# Replacements in a minibinder against a thioesterase-like protein

The target was a fluoroacetyl-CoA-specific thioesterase-like domain-containing protein from Bacteroidota.

Target sequence: MIVTAHNTAIAMGSGDLSVFATPAMIALMEKAAMELAAQYCEPGQTTVGTRVNVDHKRATAVGIEVEARAELVSQEGRKLTFRVVATDERGEIGSGEHDRFIVDREKFMSKL

Starting binder sequence: MSVSVTVTYPNGNTVEASGRVTDNEDSPTKILDMEARFTLKRKNGKPPIAEYVLMGRLVPADITEDEAEAEVIDWVRRRFAHAEALSADDD

Here is the predicted structure of the unmutated complex.
């Protein structure tokens, strides 16, 4: 992902500076984990995010390249735990853990 | 424009990757949004190694499909250099 005018804190309403937004970093991390989690789903299943516990330790300017990496740490039944890391050209900007649960798509939506 | 590749390492491990070129409203450059998946099933009941990486790269506005494919391959080889060192036997 590139930091653009659209994924800054001021653009997303999460701050008043033109820097890579924390919720945008988290969304990118979750996307990487979600894509990986799909491998563990049977037909009719999906995953839902249940926990995010990350630090955003360094700001990144507009125009800078950003990476997010997800790695599966463990699976305990339907619970998947991921390590997530975001980096820019200078190194790590944030990291932590993310949990997802495997659910039946139709059953989950029927209980809303 | 989109490209998809499979990068195969000498040890037989593979990385599945793709890239999509999109407009960059803030610049005459374009964005190559890349994603890559590495999975290695391990023996003796060990959990699989499973990684997914998302990366954006600034590219020239006139980038060709062949050049975008080359960028994705080059990125995978650098980012997943560790895939050459990993084995299903848990070396």
């Amino acid at each position: 992902m590139i930091v653009t005018a659209h994924n800054t804190a001021i653009a997303m309403g999460s701050g008043d500076l033109s820097v890579f937004a924390t919720p945008a970093m988290i969304a990118l991390m979750e996307k990487a984990a979600m894509e990986l989690a799909a491998q563990y789903c049977e037909p009719g299943q999906t995953t839902v995010g249940t926990r995010v516990n990350v630090d955003h330790k360094r700001a990144t300017a507009v125009g800078i390249e950003v990476e997010a990496r997800a790695e599966l740490v463990s699976q305990e039944g339907r619970k998947l735990t991921f390590r997530v890391v975001a980096t820019d050209e200078r190194g790590e900007i944030g990291s932590g853990e993310h949990d997802r649960f495997i659910v039946d798509r139709e059953k989950f939506m029927s209980k809303l | 424009m989109s490209v998809s590749v499979t990068v195969t390492y000498p040890n037989g491990n593979t990385v599945e990757a793709s890239g999509r070129v999109t407009d960059n409203e803030d610049s005459p450059t374009k964005i190559l949004d890349m994603e890559a998946r590495f999975t290695l099933k391990r023996k003796n009941g060990k959990p699989p190694i499973a990684e997914y990486v998302l990366m954006g790269r600034l590219v020239p506005a006139d980038i060709t499909e062949d050049e975008a494919e080359a960028e994705v391959i080059d990125w995978v080889r650098r980012r997943f250099a560790h895939a050459e060192a990993l084995s299903a036997d848990d070396d």

None of these binders was made or assayed; all structures and binding effects are predictions.

## Design 1: T39L+L54I+G56V+R57H

In the modelling, T39L+L54I+G56V+R57H appeared to compromise binding severely, and the starting design was retained. Binder L54 had rested against target L28, K31 and A32 while pairing its backbone with target A68. Binder T39 had hydrogen-bonded to target Q39, and binder R57 had touched target E65. The variant could not be placed reliably, although branched side chains at 54 and 56 may have crowded the paired strands.

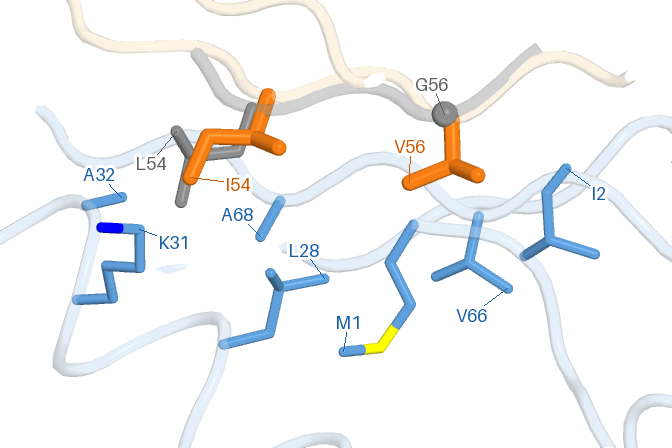
L54I and G56V overlaid on the earlier pose near target M1, I2, L28, K31, A32, V66 and A68, with old side chains gray, new ones orange and target residues blue. Throughout, dashed lines are the polar contacts of just the one model drawn; the text counts only contacts that most of the models share.

## Design 2: D26E+E51Y+Y52W

The predicted affinity of D26E+E51Y+Y52W came out far behind that of the starting design. Binder E26 lost the aspartate's hydrogen bond to the target A5 backbone, and binder Y51 gave up a salt bridge to target R69. Binder W52 kept the tyrosine's contacts with target A32, E35 and L36 and also reached Q39, while binder R37 lost its hydrogen bonds to that helix, perhaps displaced by the larger ring.

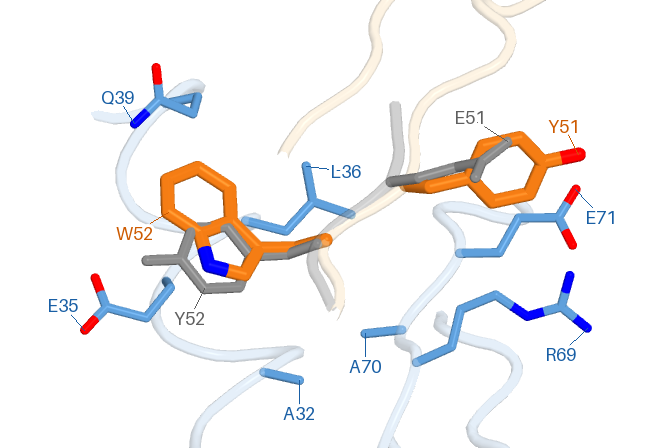
Y52W and E51Y beside target A32, E35, L36, Q39, R69, A70 and E71.

## Design 3: A50V+E51I+W75N+R79Y

For A50V+E51I+W75N+R79Y, computed affinity declined sharply, and no dependable complex emerged. The replacements removed the charges that had joined binder E51 to target R69 and binder R79 to target E67. They also enlarged binder A50, which had fitted against target L36. Either lost attraction or crowding could have contributed.

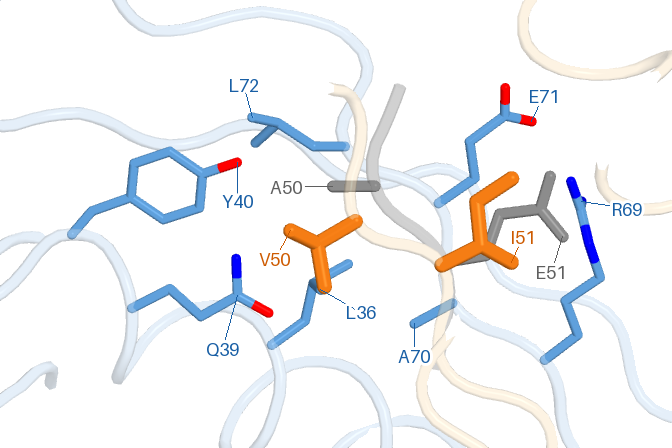
A50V and E51I overlaid on the earlier pose near target L36, Q39, Y40 and R69 through L72.

## Design 4: E25L+I31M+V53T

By prediction, E25L+I31M+V53T weakened binding greatly. Binder E25 had hydrogen-bonded to target H6, binder I31 had touched target I2, and binder V53 had lain against target E67 and R69. Threonine has valine's shape but may suit the hydrocarbon stems of those charged residues less well. The variant's placement was too uncertain to check this.

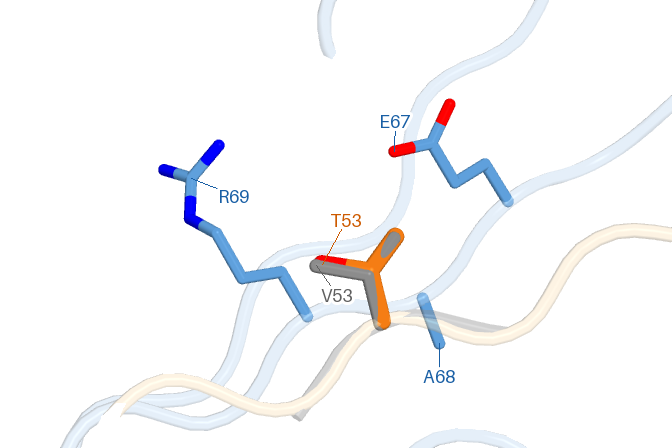
V53T beside target E67, A68 and R69.

## Design 5: Y52M+L58F+R79N

Set against the starting design, Y52M+L58F+R79N came out behind in modelled affinity. Binder M52 preserved the tyrosine's packing and its backbone bond to target A70, and binder F58 extended its packing from target I2 to G63 and E65. Binder N79, however, lost the salt bridge to target E67, which may have outweighed the added packing.

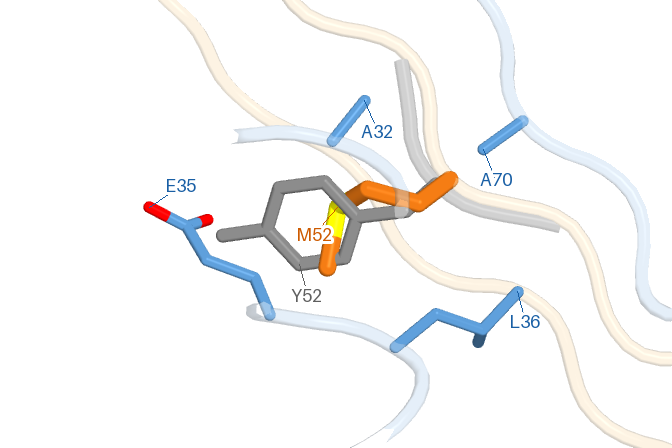
Y52M among target A32, E35, L36 and A70.

## Design 6: E25Q+M55K+G56M+L58F

Predicted affinity fell steeply for E25Q+M55K+G56M+L58F, and its binding position was unresolved. Binder M55 had lain across target E65 and E67, where lysine would seem electrostatically suitable. Binder G56 had only grazed target M1, I2, E65 and V66, and there may have been no room for methionine.

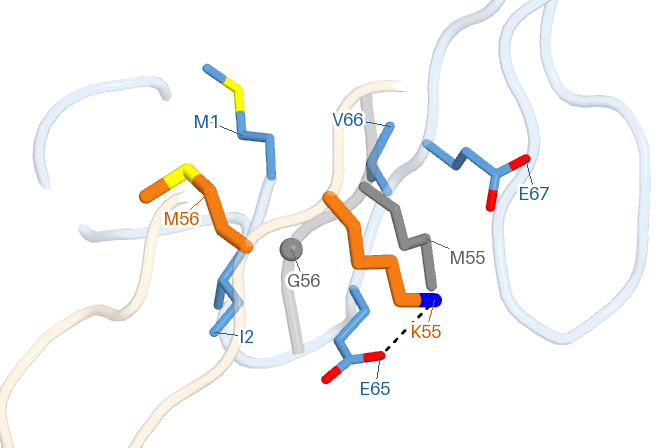
M55K and G56M near target M1, I2, E65, V66 and E67.

## Design 7: D33E

In the calculations, D33E appeared neutral for binding and was not adopted. Binder D33 had scarcely reached target M1, whereas the longer glutamate hydrogen-bonded to its backbone. Such a bond may do little more than replace one with water.

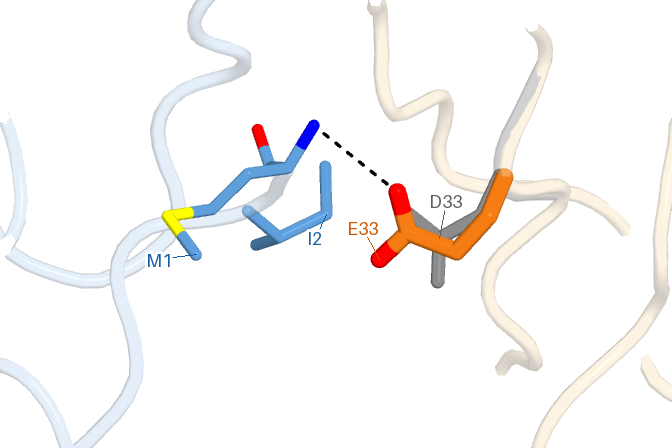
D33E beside target M1 and I2.

## Design 8: E25P

The predicted affinity of E25P came out ahead of the starting design's, making it the best design so far. Binder P25 gave up the hydrogen bond to target H6 but nestled against both T4 and H6, and neighboring binder D26 gained packing with target T4 and A5. Proline restricts the backbone and may have held this loop in a complementary shape. Subsequent designs were built on it.

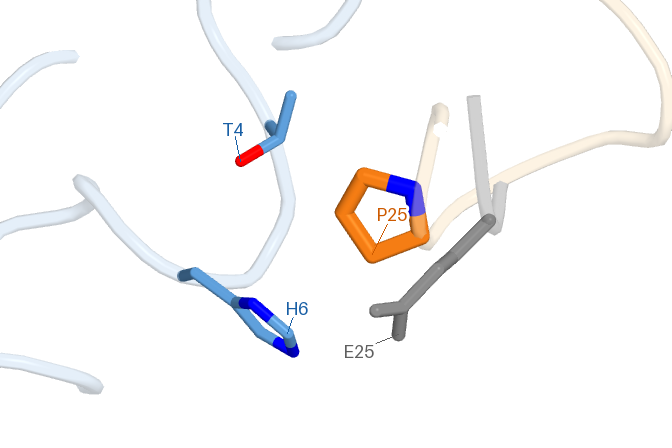
E25P beside target T4 and H6.

## Design 9: E35F+Y52P+L54I

For E35F+Y52P+L54I, modelled affinity dropped far below that of the E25P design, with no trustworthy bound structure. Replacing binder E35 removed a negative charge near target E35. Proline, however, lacks an amide hydrogen and fits poorly within a strand, so it probably disrupted the pairing of binder position 52 with target A70.

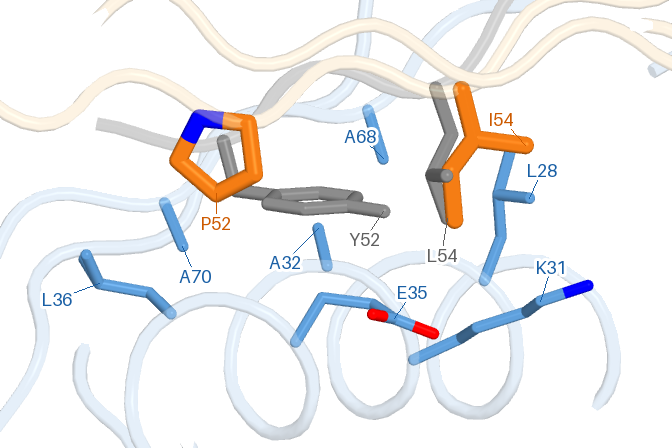
L54I and Y52P near target L28, K31, A32, E35, L36, A68 and A70.

## Design 10: Y52F+R57Y+R79Y

As modelled, Y52F+R57Y+R79Y appeared to impair binding heavily. The binder lost the hydroxyl of Y52 and the arginines near target E65 and E67, including the salt bridge from binder R79. Less positive charge beside this acidic patch was a plausible cause, but the variant's contacts could not be established.

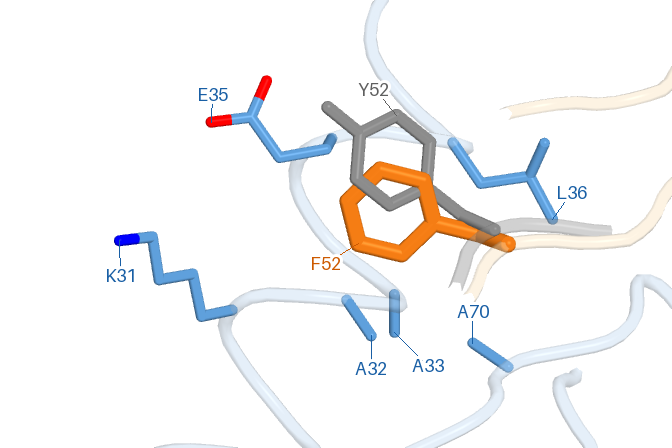
Y52F overlaid on the earlier pose near target K31, A32, A33, E35, L36 and A70.

## Design 11: I49K

The computed affinity of I49K came out about even with the best design so far, which remained E25P. Neither side chain at binder position 49 engaged the target consistently. Binder T39 lost its bond to target Q39, and binder A50 its contacts with target L36 and L72, so the contacts did not explain the unchanged result.

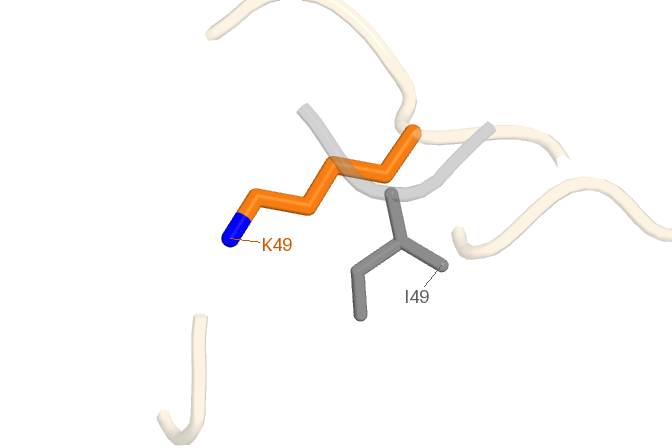
I49K, with no target residue near enough to be drawn.

## Design 12: A50V+Y52N+L54Y

For A50V+Y52N+L54Y, expected affinity declined greatly, and the binder found no well-defined position. The original residues had all faced the target helix bearing L28, A32 and L36. Asparagine probably offered too little nonpolar surface, while valine and tyrosine may have been too bulky for their sites.

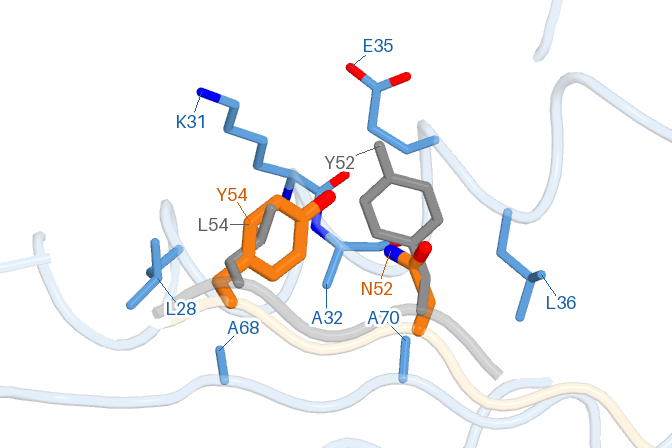
Y52N and L54Y overlaid on the earlier pose near target L28, K31, A32, E35, L36, A68 and A70.

## Design 13: V53I+L54S+M55I

In the prediction, V53I+L54S+M55I appeared to weaken binding drastically. Binder S54 kept the backbone bond to target A68 but lost the leucine's packing with target L28, K31 and A32. Binder I53 no longer touched target E67, whereas binder I55 retained the methionine's partners. The result suggested that strand pairing needed support from side-chain packing.

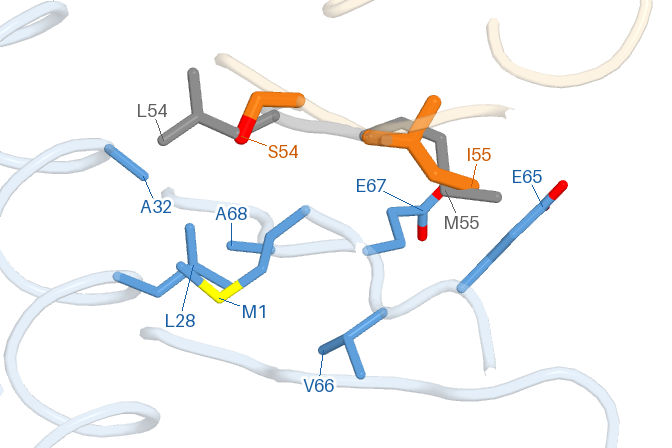
L54S and M55I near target M1, L28, A32 and E65 through A68.

## Design 14: D33E+R37L+R79D

Against the best design so far, D33E+R37L+R79D came out ahead in predicted affinity, and all three replacements were carried forward. Binder E33 again bonded to the target M1 backbone. Binder L37 exchanged the arginine's hydrogen bonds to target E35 and Q39 for packing against Q39.

Binder R79 had paired with target E67 while lying near the like-charged R69; aspartate reversed this arrangement, forming a salt bridge with R69 while lying near E67. Since D33E alone had appeared neutral, the gain probably involved position 37, position 79 or both.

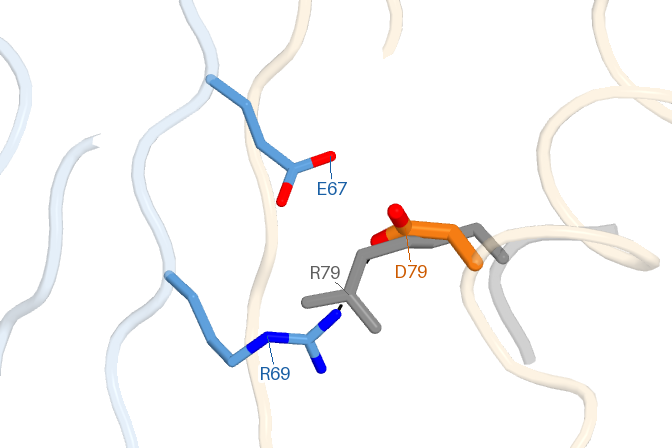
R79D beside target E67 and R69.

## Design 15: P25E+L40Q+L54A+D79R

Computed affinity fell sharply for P25E+L40Q+L54A+D79R, leaving its contacts uncertain. This design undid the favorable proline, restored binder R79 and altered binder L40, which had no persistent target partner. Alanine at binder position 54 was also probably too short to fill the leucine's place against the target helix.

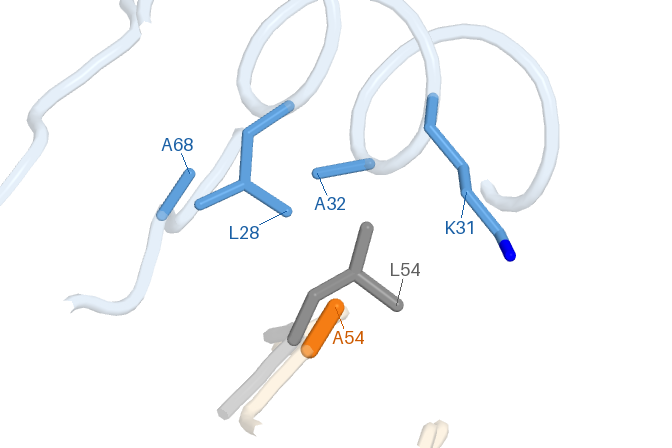
L54A beside target L28, K31, A32 and A68.

## Design 16: P47L+I49K+Y52M+M55R

In the modelling, P47L+I49K+Y52M+M55R appeared to boost binding, and it became the best design so far. Binder P47 had made no lasting contact, but leucine reached target L72, V73 and S74, and adjacent binder P48 settled against target Y40. Binder R55 formed salt bridges with target E65 and E67, where methionine had only packed, and binder R57 gained one with E65.

Binder M52 kept the tyrosine's contacts, and binder K49 stayed clear of the target. The loop packing and charge pairing were thus the likelier contributors, though neither was isolated.

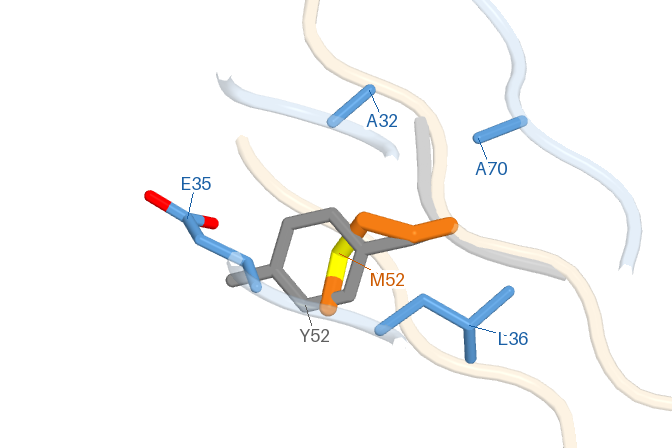
Y52M against target A32, E35, L36 and A70.

## Design 17: I31T+L47F+P48V+E51H

The predicted affinity of I31T+L47F+P48V+E51H came out far behind the best design so far. Binder F47 touched only target L72, and binder V48 lost target Y40. Binder T31 still met target I2, but binder D26 lost its hold on target T4 and A5. A hydrogen bond from binder H51 and a salt bridge from binder K49, both to target E71, apparently could not offset the losses in the loops.

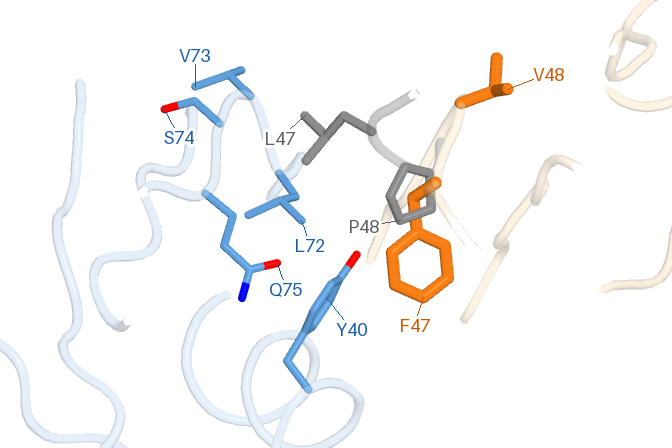
L47F and P48V near target Y40, L72, V73, S74 and Q75.

## The final design: E25P+D33E+R37L+P47L+I49K+Y52M+M55R+R79D

Design 16 was the best overall, with a confidently modelled interface and predicted binding far better than at the start. In its model, binder W75 hydrogen-bonded to target E67, while binder D79 no longer showed the salt bridge to target R69.

Final binder sequence: MSVSVTVTYPNGNTVEASGRVTDNPDSPTKILEMEALFTLKRKNGKLPKAEMVLRGRLVPADITEDEAEAEVIDWVRRDFAHAEALSADDD

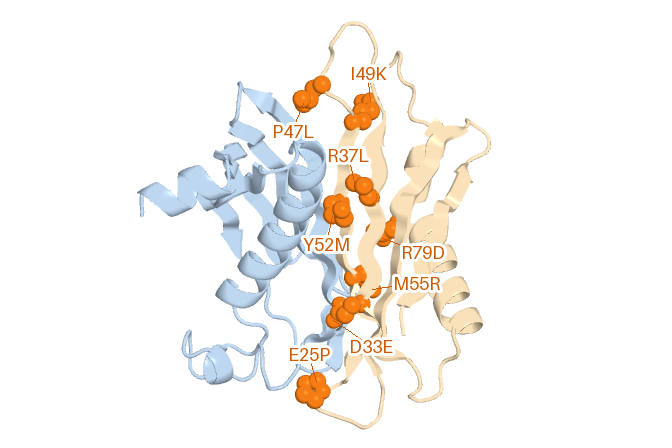
The final complex, with the target pale blue, the binder pale orange and side chains changed from the start as orange spheres.

## What the target wants from a binder

The predictions favored a binder strand whose positions 50, 52 and 54 paired with the backbone of target L72, A70 and A68, while their side chains met the target helix. Alanine suited 50, methionine or tyrosine 52, and leucine 54. Every design that replaced binder L54 fared far worse, although each carried other replacements too.

Around this core, the predictions favored arginines at binder 55 and 57 facing the acidic patch of target E65 and E67. They also favored nonpolar contacts at the edges: binder P25 against target T4 and H6, binder I31 and L58 against target I2, binder L37 against target Q39, and binder L47 and P48 against target L72 through S74 and Y40. Only E25P showed its predicted benefit in isolation. Binder position 79, near opposite target charges, did best in designs that kept it charged.

The changes to avoid, all inferred from combined replacements, were proline within the pairing strand, small or polar residues at binder 52 and 54, added bulk at 50 or 56, and loss of the glutamate at 51.